# Reshaping a minibinder's interface with a Halomonas acetyltransferase

The target was [ribosomal protein bS18]-alanine N-acetyltransferase from Halomonas.

Target sequence: MIEPVLRVLERVDLQRLEALERQQAKPWSRDQLAAALEDEAACVLGAAIEGELIGHAVVARLPFEAELQAMLVTPGMRRHGLGGRLLQEVIEQGRRWGSERLLLEVRAGNAVAIGLYRKAGFGEDGRRRGYYPPHPGATDATREDAILMSRPL

Starting binder: MSLFEIEIAIEEVSGSIVEMLRTLRELWRVLDIYDVESEEEEEYADRLEREIKKKMRKLVERLLAESDPGDEEVKALAYTQRKVIKSKSKRRR

Predicted complex (target, then binder):
Amino acid sequence: MIEPVLRVLERVDLQRLEALERQQAKPWSRDQLAAALEDEAACVLGAAIEGELIGHAVVARLPFEAELQAMLVTPGMRRHGLGGRLLQEVIEQGRRWGSERLLLEVRAGNAVAIGLYRKAGFGEDGRRRGYYPPHPGATDATREDAILMSRPL
Amino acid sequence: MSLFEIEIAIEEVSGSIVEMLRTLRELWRVLDIYDVESEEEEEYADRLEREIKKKMRKLVERLLAESDPGDEEVKALAYTQRKVIKSKSKRRR
Repeated sequence: MIEPVLRVLERVDLQRLEALERQQAKPWSRDQLAAALEDEAACVLGAAIEGELIGHAVVARLPFEAELQAMLVTPGMRRHGLGGRLLQEVIEQGRRWGSERLLLEVRAGNAVAIGLYRKAGFGEDGRRRGYYPPHPGATDATREDAILMSRPL
Repeated sequence: MSLFEIEIAIEEVSGSIVEMLRTLRELWRVLDIYDVESEEEEEYADRLEREIKKKMRKLVERLLAESDPGDEEVKALAYTQRKVIKSKSKRRR
């Protein structure tokens, strides 16, 4: 199996990043992606096989803390531990900034992601009721809670 | 922690400029996840958030004025604080 290459993405990667982002139900806009790529207090990490992006993460530097703002791995690569590898690079970026904690927010029903985060040392800080809109195409219009999680760095 | 206790903590923040910024950031996180139960509580929480932001702005200005212009850690703290101050509340929706 060819190993994905993980690297920090730059402005020149915008088109590739946008193409990958289209797989999301609610993709970041091109402007949001460009802003993240250009922000000195943000880092966009990419995972690629033979030059093609198959995953990314956006981590932002906050005062005293870092925040994982987005993470995506293509469905075919989720079983190969790529999510964990990307998350570890996010953790290392927070450490390079000297951040004290890494924060994130996740849909309460996303058991796979929550499991990944707990395995990586995240704990639950709280919950925002009805934070997320229903999934696209859902017949139930009920909004979904966000679980707020963090870990020390 | 009640909204009243948060308000008292905001008023009593003290220490070095960085210590005060850290405490205010921590109080903001507590306030940000506060489960408001009424319109009155929402309004109170919104006011407290504005008070935190106001104090943070003044402290960031002091930090920049009192620090070496080439101090990269101070510049990063000021930049990130200013960005967070402009963000919207996440307590609701």

Every structure and effect on binding described here was computed, not measured.

## The helices and the tail

The first variant changed binder Arg25 to Leu, Glu73 to Ser and Tyr79 to Arg. Arg25 had touched target Phe64 and paired with Glu65, Tyr79 had met target Asp39 and Ala41, and Glu73 had no steady partner. With these mutations introduced, we saw far looser predicted binding. No reliable pose emerged, perhaps because polar contacts were disturbed on two helices at once.

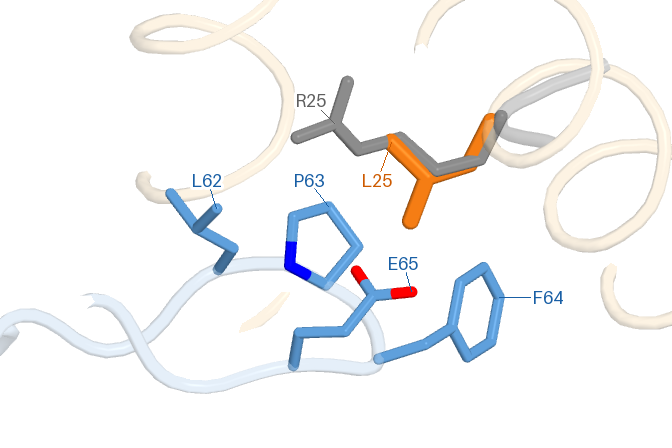
Arg25 to Leu (old side chain gray, new orange), with target Leu62, Pro63, Phe64 and Glu65 in blue. Each close-up shows one of several predicted models, with close polar atoms joined by dashes; the discussion ignores those that don't recur across predictions.

Next came Lys83 to Asn and Arg93 to Phe. Lys83 had formed a salt bridge with target Asp39, while Arg93 had grazed target Gly130, Tyr131 and Arg143. The binder was now predicted to bind far less readily. It could not be placed with confidence, leaving the cause unclear.

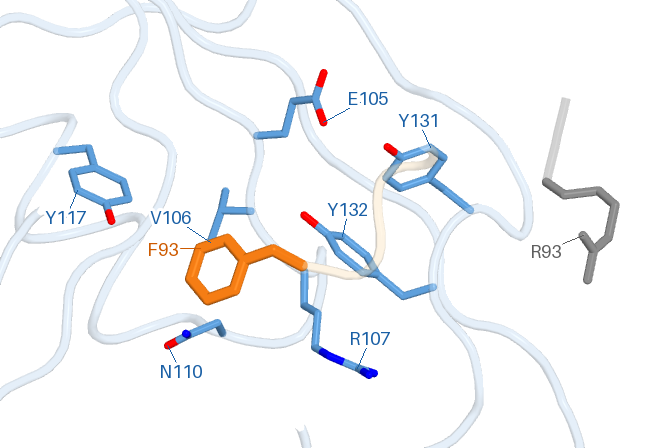
Arg93 to Phe, overlaid on the earlier pose near target Glu105, Arg107 and Tyr131.

Consider Leu77 to Tyr with Thr80 to Ile. Leu77 had rested on target Pro63 and Phe64, and Thr80 on target Arg61, Leu62 and Pro63. The pair badly hurt predicted binding. Ile80 kept those neighbors, but Tyr77 lost target Pro63, and binder Val18 and Leu21 left target Phe64. The bulkier side chains may have disrupted packing shared between the helices.

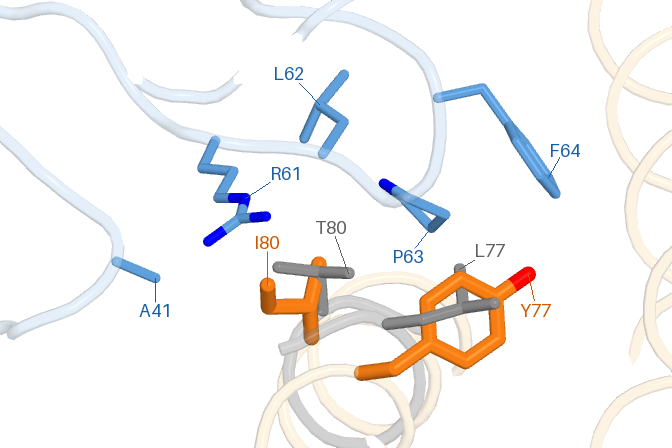
Thr80 to Ile and Leu77 to Tyr beside target Arg61 through Phe64.

Another variant combined Glu26 to Tyr, Asp35 to Gln and Thr80 to Leu. Glu26 had lacked a steady contact, Asp35 had paired with target Arg129, and Thr80 had lain along target Arg61 through Pro63. Following these mutations, the binder was expected to bind more tightly, and it became the incumbent, the design carried forward. Gln35 hydrogen-bonded to the backbone of target Arg127, Tyr26 stayed unengaged, and binder Tyr79 lost target Asp39 and Ala41. Leu80 covered the same patch as threonine, plausibly suiting its nonpolar atoms better, although no mutation was isolated.

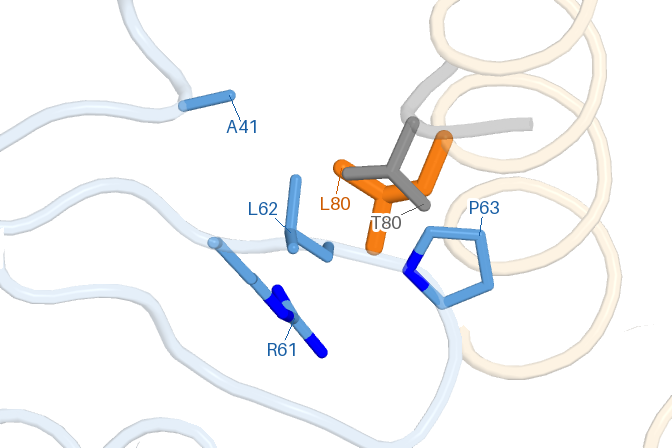
Thr80 to Leu against target Ala41, Arg61, Leu62 and Pro63.

We then looked at Ala76 to Met and Gln81 to Thr in helix 4, where the old residues had brushed target Arg61 and rested on Pro63, respectively. The predicted call was enhanced binding, making this the incumbent. Both new side chains only skimmed those partners, and binder Tyr79 lost contact with target Glu40, so the contacts did not explain the gain.

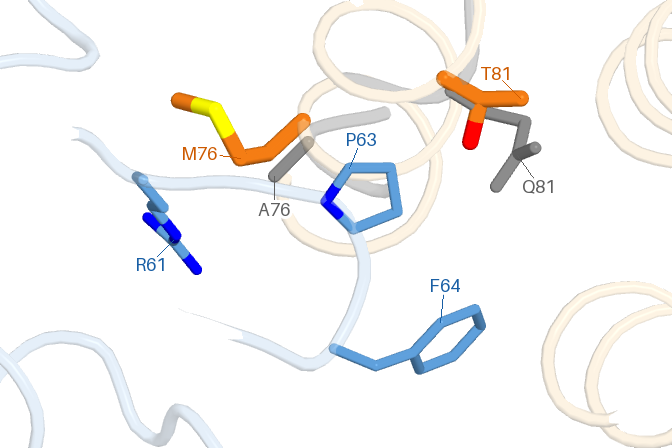
Gln81 to Thr and Ala76 to Met near target Arg61, Pro63 and Phe64.

## Salt bridges and the target's Phe64

In helix 2, Arg22 to Met accompanied Arg29 to Lys. Arg22 had touched target Phe64 and paired with Glu100; Arg29 had touched target Leu103 and paired with Asp125. Introducing both gave much looser predicted binding. There was no dependable pose, but methionine cannot form a salt bridge, and lysine may have lacked arginine's reach.

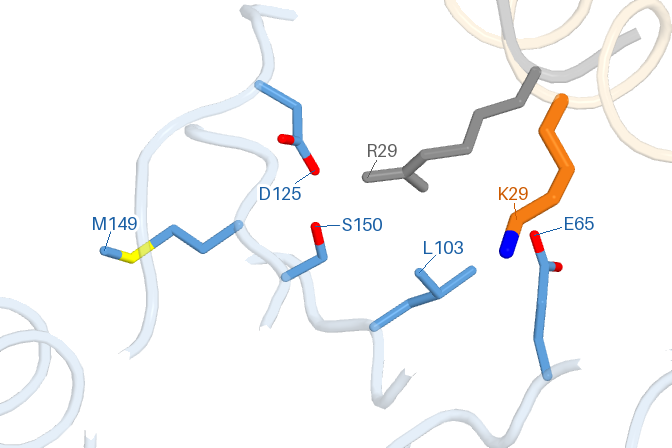
Arg29 to Lys, overlaid on the earlier pose near target Glu65, Leu103 and Asp125.

Leu77 to Tyr returned, over target Pro63 and Phe64, alongside Lys90 to Gln. In the binder's tail, Lys90 had bridged target Glu67 and Glu105 and lain against Arg128, with a backbone hydrogen bond. This binder was modelled as binding less readily. Tyr77 kept both partners, while Gln90 held target Arg128 and added Tyr131 but lost the salt bridges. Binder Asp32 also lost its backbone hydrogen bond to target Arg128. Removing a positive charge beside two glutamates probably contributed.

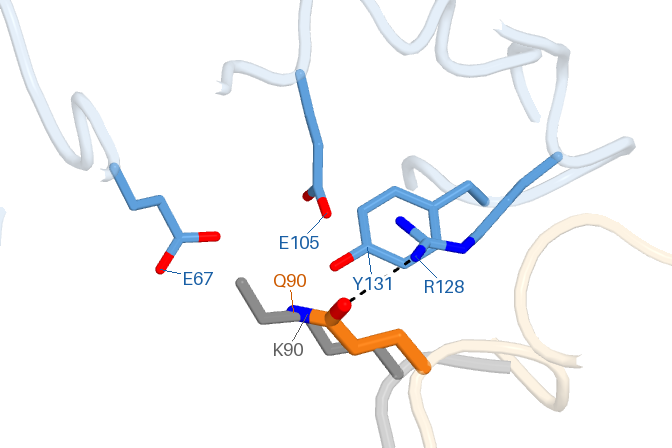
Lys90 to Gln among target Glu67, Glu105, Arg128 and Tyr131.

Take Val18 to Trp with Lys83 to Asn, replacing residues that had contacted target Phe64 and Asp39, respectively. Predicted binding hardly changed, and the incumbent stayed. Trp18 still lay against target Phe64, Asn83 had no stable partner, binder Met76 gained target Glu40, and binder Gln35 lost target Arg129. The Lys83 salt bridge seemed dispensable here, unless other changes compensated.

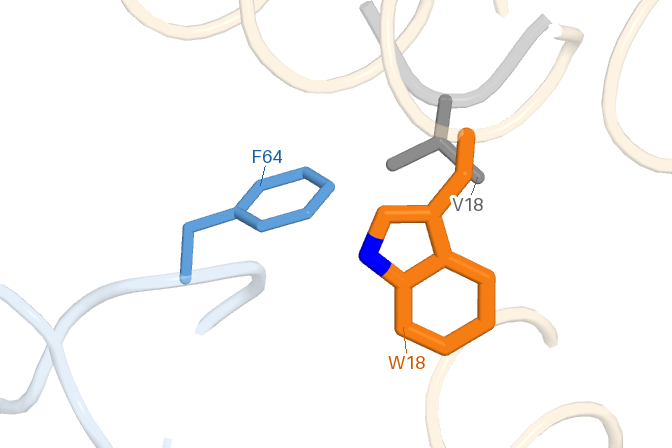
Val18 to Trp beside target Phe64.

The next variant carried Ile33 to Val, Glu37 to Asp and Lys90 to Ser. Ile33 had grazed target Asp125 through Arg127 and Leu148, Glu37 had paired with target Arg129, and Lys90 with the two target glutamates. After these mutations, the binder was predicted to bind less tightly. Val33 settled against target Leu148 and Asp37 kept its salt bridge, but Ser90 merely brushed target Arg128, again suggesting that the lysine mattered.

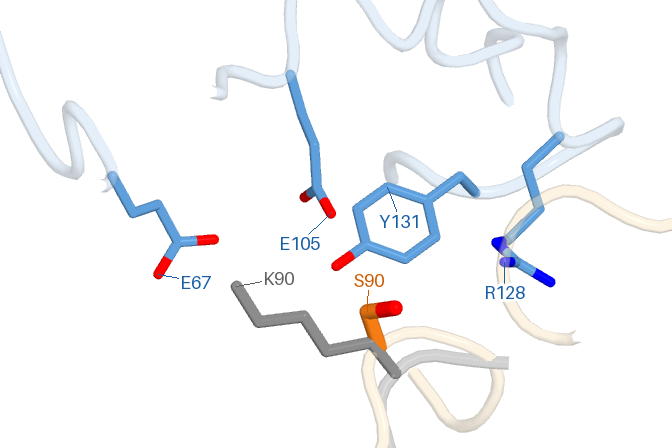
Lys90 to Ser with target Glu67, Glu105, Arg128 and Tyr131.

We also examined Val18 to Leu with Glu37 to Asp, at the contacts with target Phe64 and Arg129. The prediction was essentially no effect on binding, and neither was kept. Leu18 only skimmed target Phe64, Asp37 preserved the salt bridge, and binder Met76 gained target Glu40. This apparent tolerance made Asp37 an unlikely cause of the preceding loss.

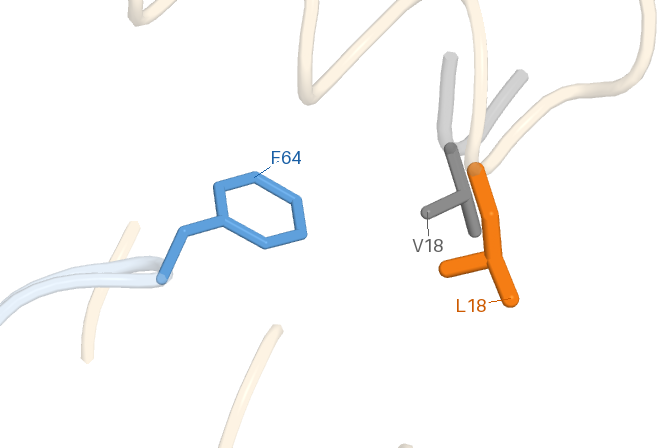
Val18 to Leu beside target Phe64.

## Around the target's Arg129 and Pro63

Gln35 to Glu came with Arg92 to Glu. Gln35 had hydrogen-bonded to target Arg129 and the Arg127 backbone, whereas Arg92 had no lasting contact. On introducing them, we saw far looser computed binding. The pose shifted and neither glutamate found a steady partner; binder Ile33 gained target Asp125, and binder Lys90 stopped packing against target Arg128. Unlike glutamine, a charged glutamate side chain cannot donate a hydrogen bond, which may have contributed. Charge at position 35 alone seemed an insufficient explanation, since the original aspartate had formed a salt bridge.

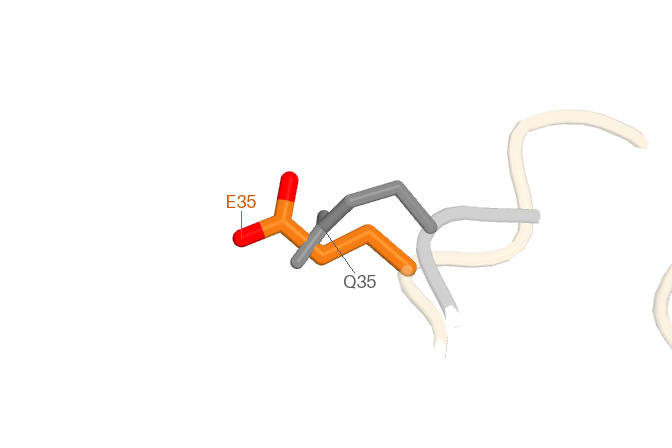
Gln35 to Glu, with the old binder overlaid on the new pose and no target residue close enough to draw.

Then came Leu80 to Tyr, Lys90 to His and Arg91 to Ile. Leu80 had covered target Arg61 through Pro63, Lys90 had held the target glutamates, and Arg91 had grazed target Arg128. The binder was now expected to bind much less readily. Tyr80 added target Ala41 and a hydrogen bond to Arg61, and Ile91 remained marginal, but His90 touched only target Tyr131. Binder Asp32 and Gln35 also lost contacts. Mostly neutral histidine was probably a poor substitute for lysine.

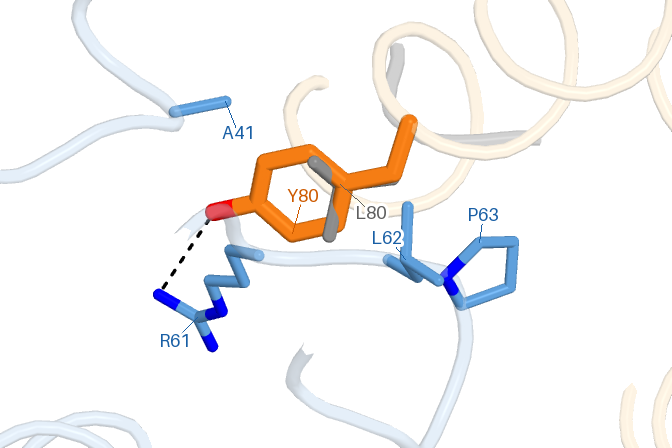
Leu80 to Tyr against target Ala41, Arg61, Leu62 and Pro63.

Consider next Leu77 to Tyr with Leu80 to Asp, replacing two leucines that together had covered target Arg61 through Phe64. These mutations severely hurt predicted binding. No trustworthy pose remained, possibly because burying a carboxylate against largely nonpolar atoms is costly.

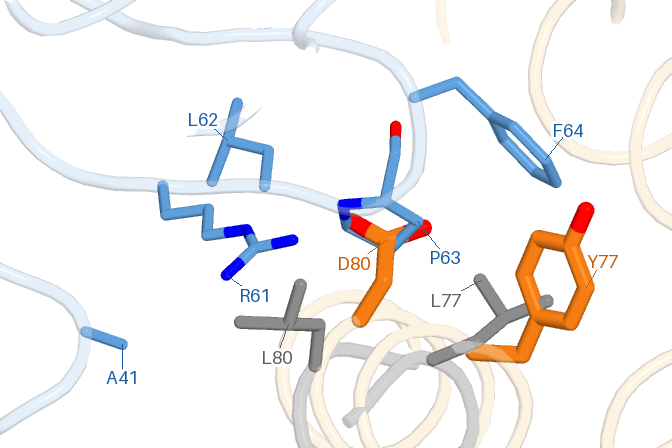
Leu80 to Asp and Leu77 to Tyr, overlaid on the earlier pose beside target Arg61 through Phe64.

Glu73 to Asp, Tyr79 to Arg and Lys90 to Gly were tried together. Glu73 had brushed target Arg61, Tyr79 had skimmed target Asp39 and Ala41, and Lys90 had bridged target Glu67 and Glu105. Following these mutations, the binder was predicted to bind far less tightly. Its placement was uncertain, though glycine would have removed the salt bridges and might have loosened the tail.

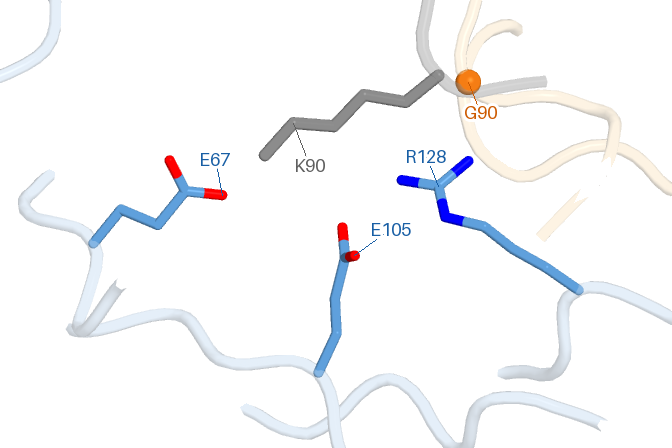
Lys90 to Gly, overlaid on the earlier pose near target Glu67, Glu105 and Arg128.

We looked at Arg22 to Glu, Glu73 to Leu and Leu80 to Phe. Arg22 had engaged target Phe64 and Glu100, Glu73 had grazed target Arg61, and Leu80 had covered target Arg61 through Pro63. The predicted call was sharply reduced binding. Without a reliable pose, repulsion from target Glu100 and crowding by the new ring were only plausible explanations.

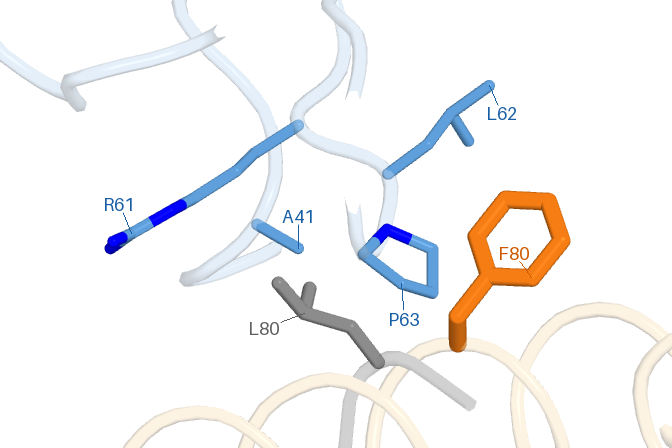
Leu80 to Phe with target Ala41, Arg61, Leu62 and Pro63.

Arg25 to Tyr was paired with Val30 to Ala. Arg25 had touched target Phe64 and bridged to Glu65, while Val30 had no regular partner. With both introduced, we saw tighter predicted binding, and the variant became the incumbent. Tyr25 spread across target Leu62 through Glu65, hydrogen-bonding to the latter, and Ala30 stayed unengaged. Binder Tyr26 now reached target Phe64 and Glu65 and hydrogen-bonded to Glu100. This broader aromatic packing probably outweighed the contacts that binder Leu21, Arg29 and Gln35 gave up.

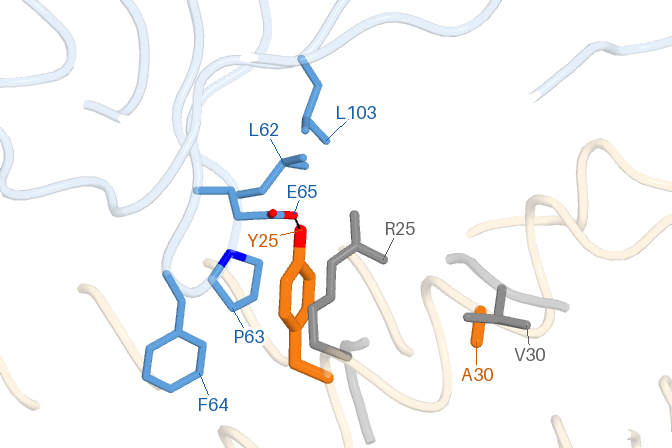
Arg25 to Tyr and Val30 to Ala near target Leu62 through Glu65 and Leu103.

## The whole interface

That variant was the best overall, with a confidently modelled interface and far better predicted binding than the start. It carried Tyr25, Tyr26, Ala30, Gln35, Met76, Leu80 and Thr81.

Final binder: MSLFEIEIAIEEVSGSIVEMLRTLYYLWRALDIYQVESEEEEEYADRLEREIKKKMRKLVERLLAESDPGDEEVKMLAYLTRKVIKSKSKRRR

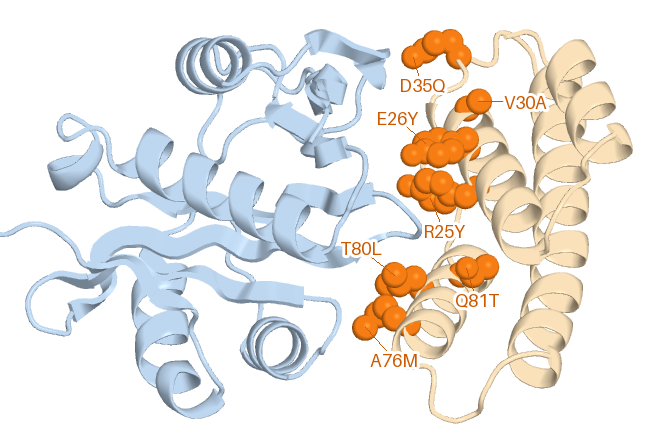
The final complex, with the target pale blue, the binder pale orange and the changed side chains as orange spheres.

The predictions favored covering target Arg61 through Glu65 with leucines at binder positions 77 and 80, and with tyrosines at 25 and 26 that could both pack and hydrogen-bond. Around that patch, they favored Arg22 and Arg29 facing target Glu100 and Glu65, Gln35 beside the target's Arg127 backbone, and Lys90 near target Glu105. Acidic binder residues at 32 and 37 complemented target Arg128 and Arg129, while position 18 appeared to accept several hydrophobic side chains.

The predictions disfavored every variant that replaced binder Arg22 or Lys90, or put tyrosine at 77, arginine at 79, or an aromatic or acidic residue at 80. Because mutations always came in groups, these remained inferences, with the most repeated support for keeping a positive charge at position 90.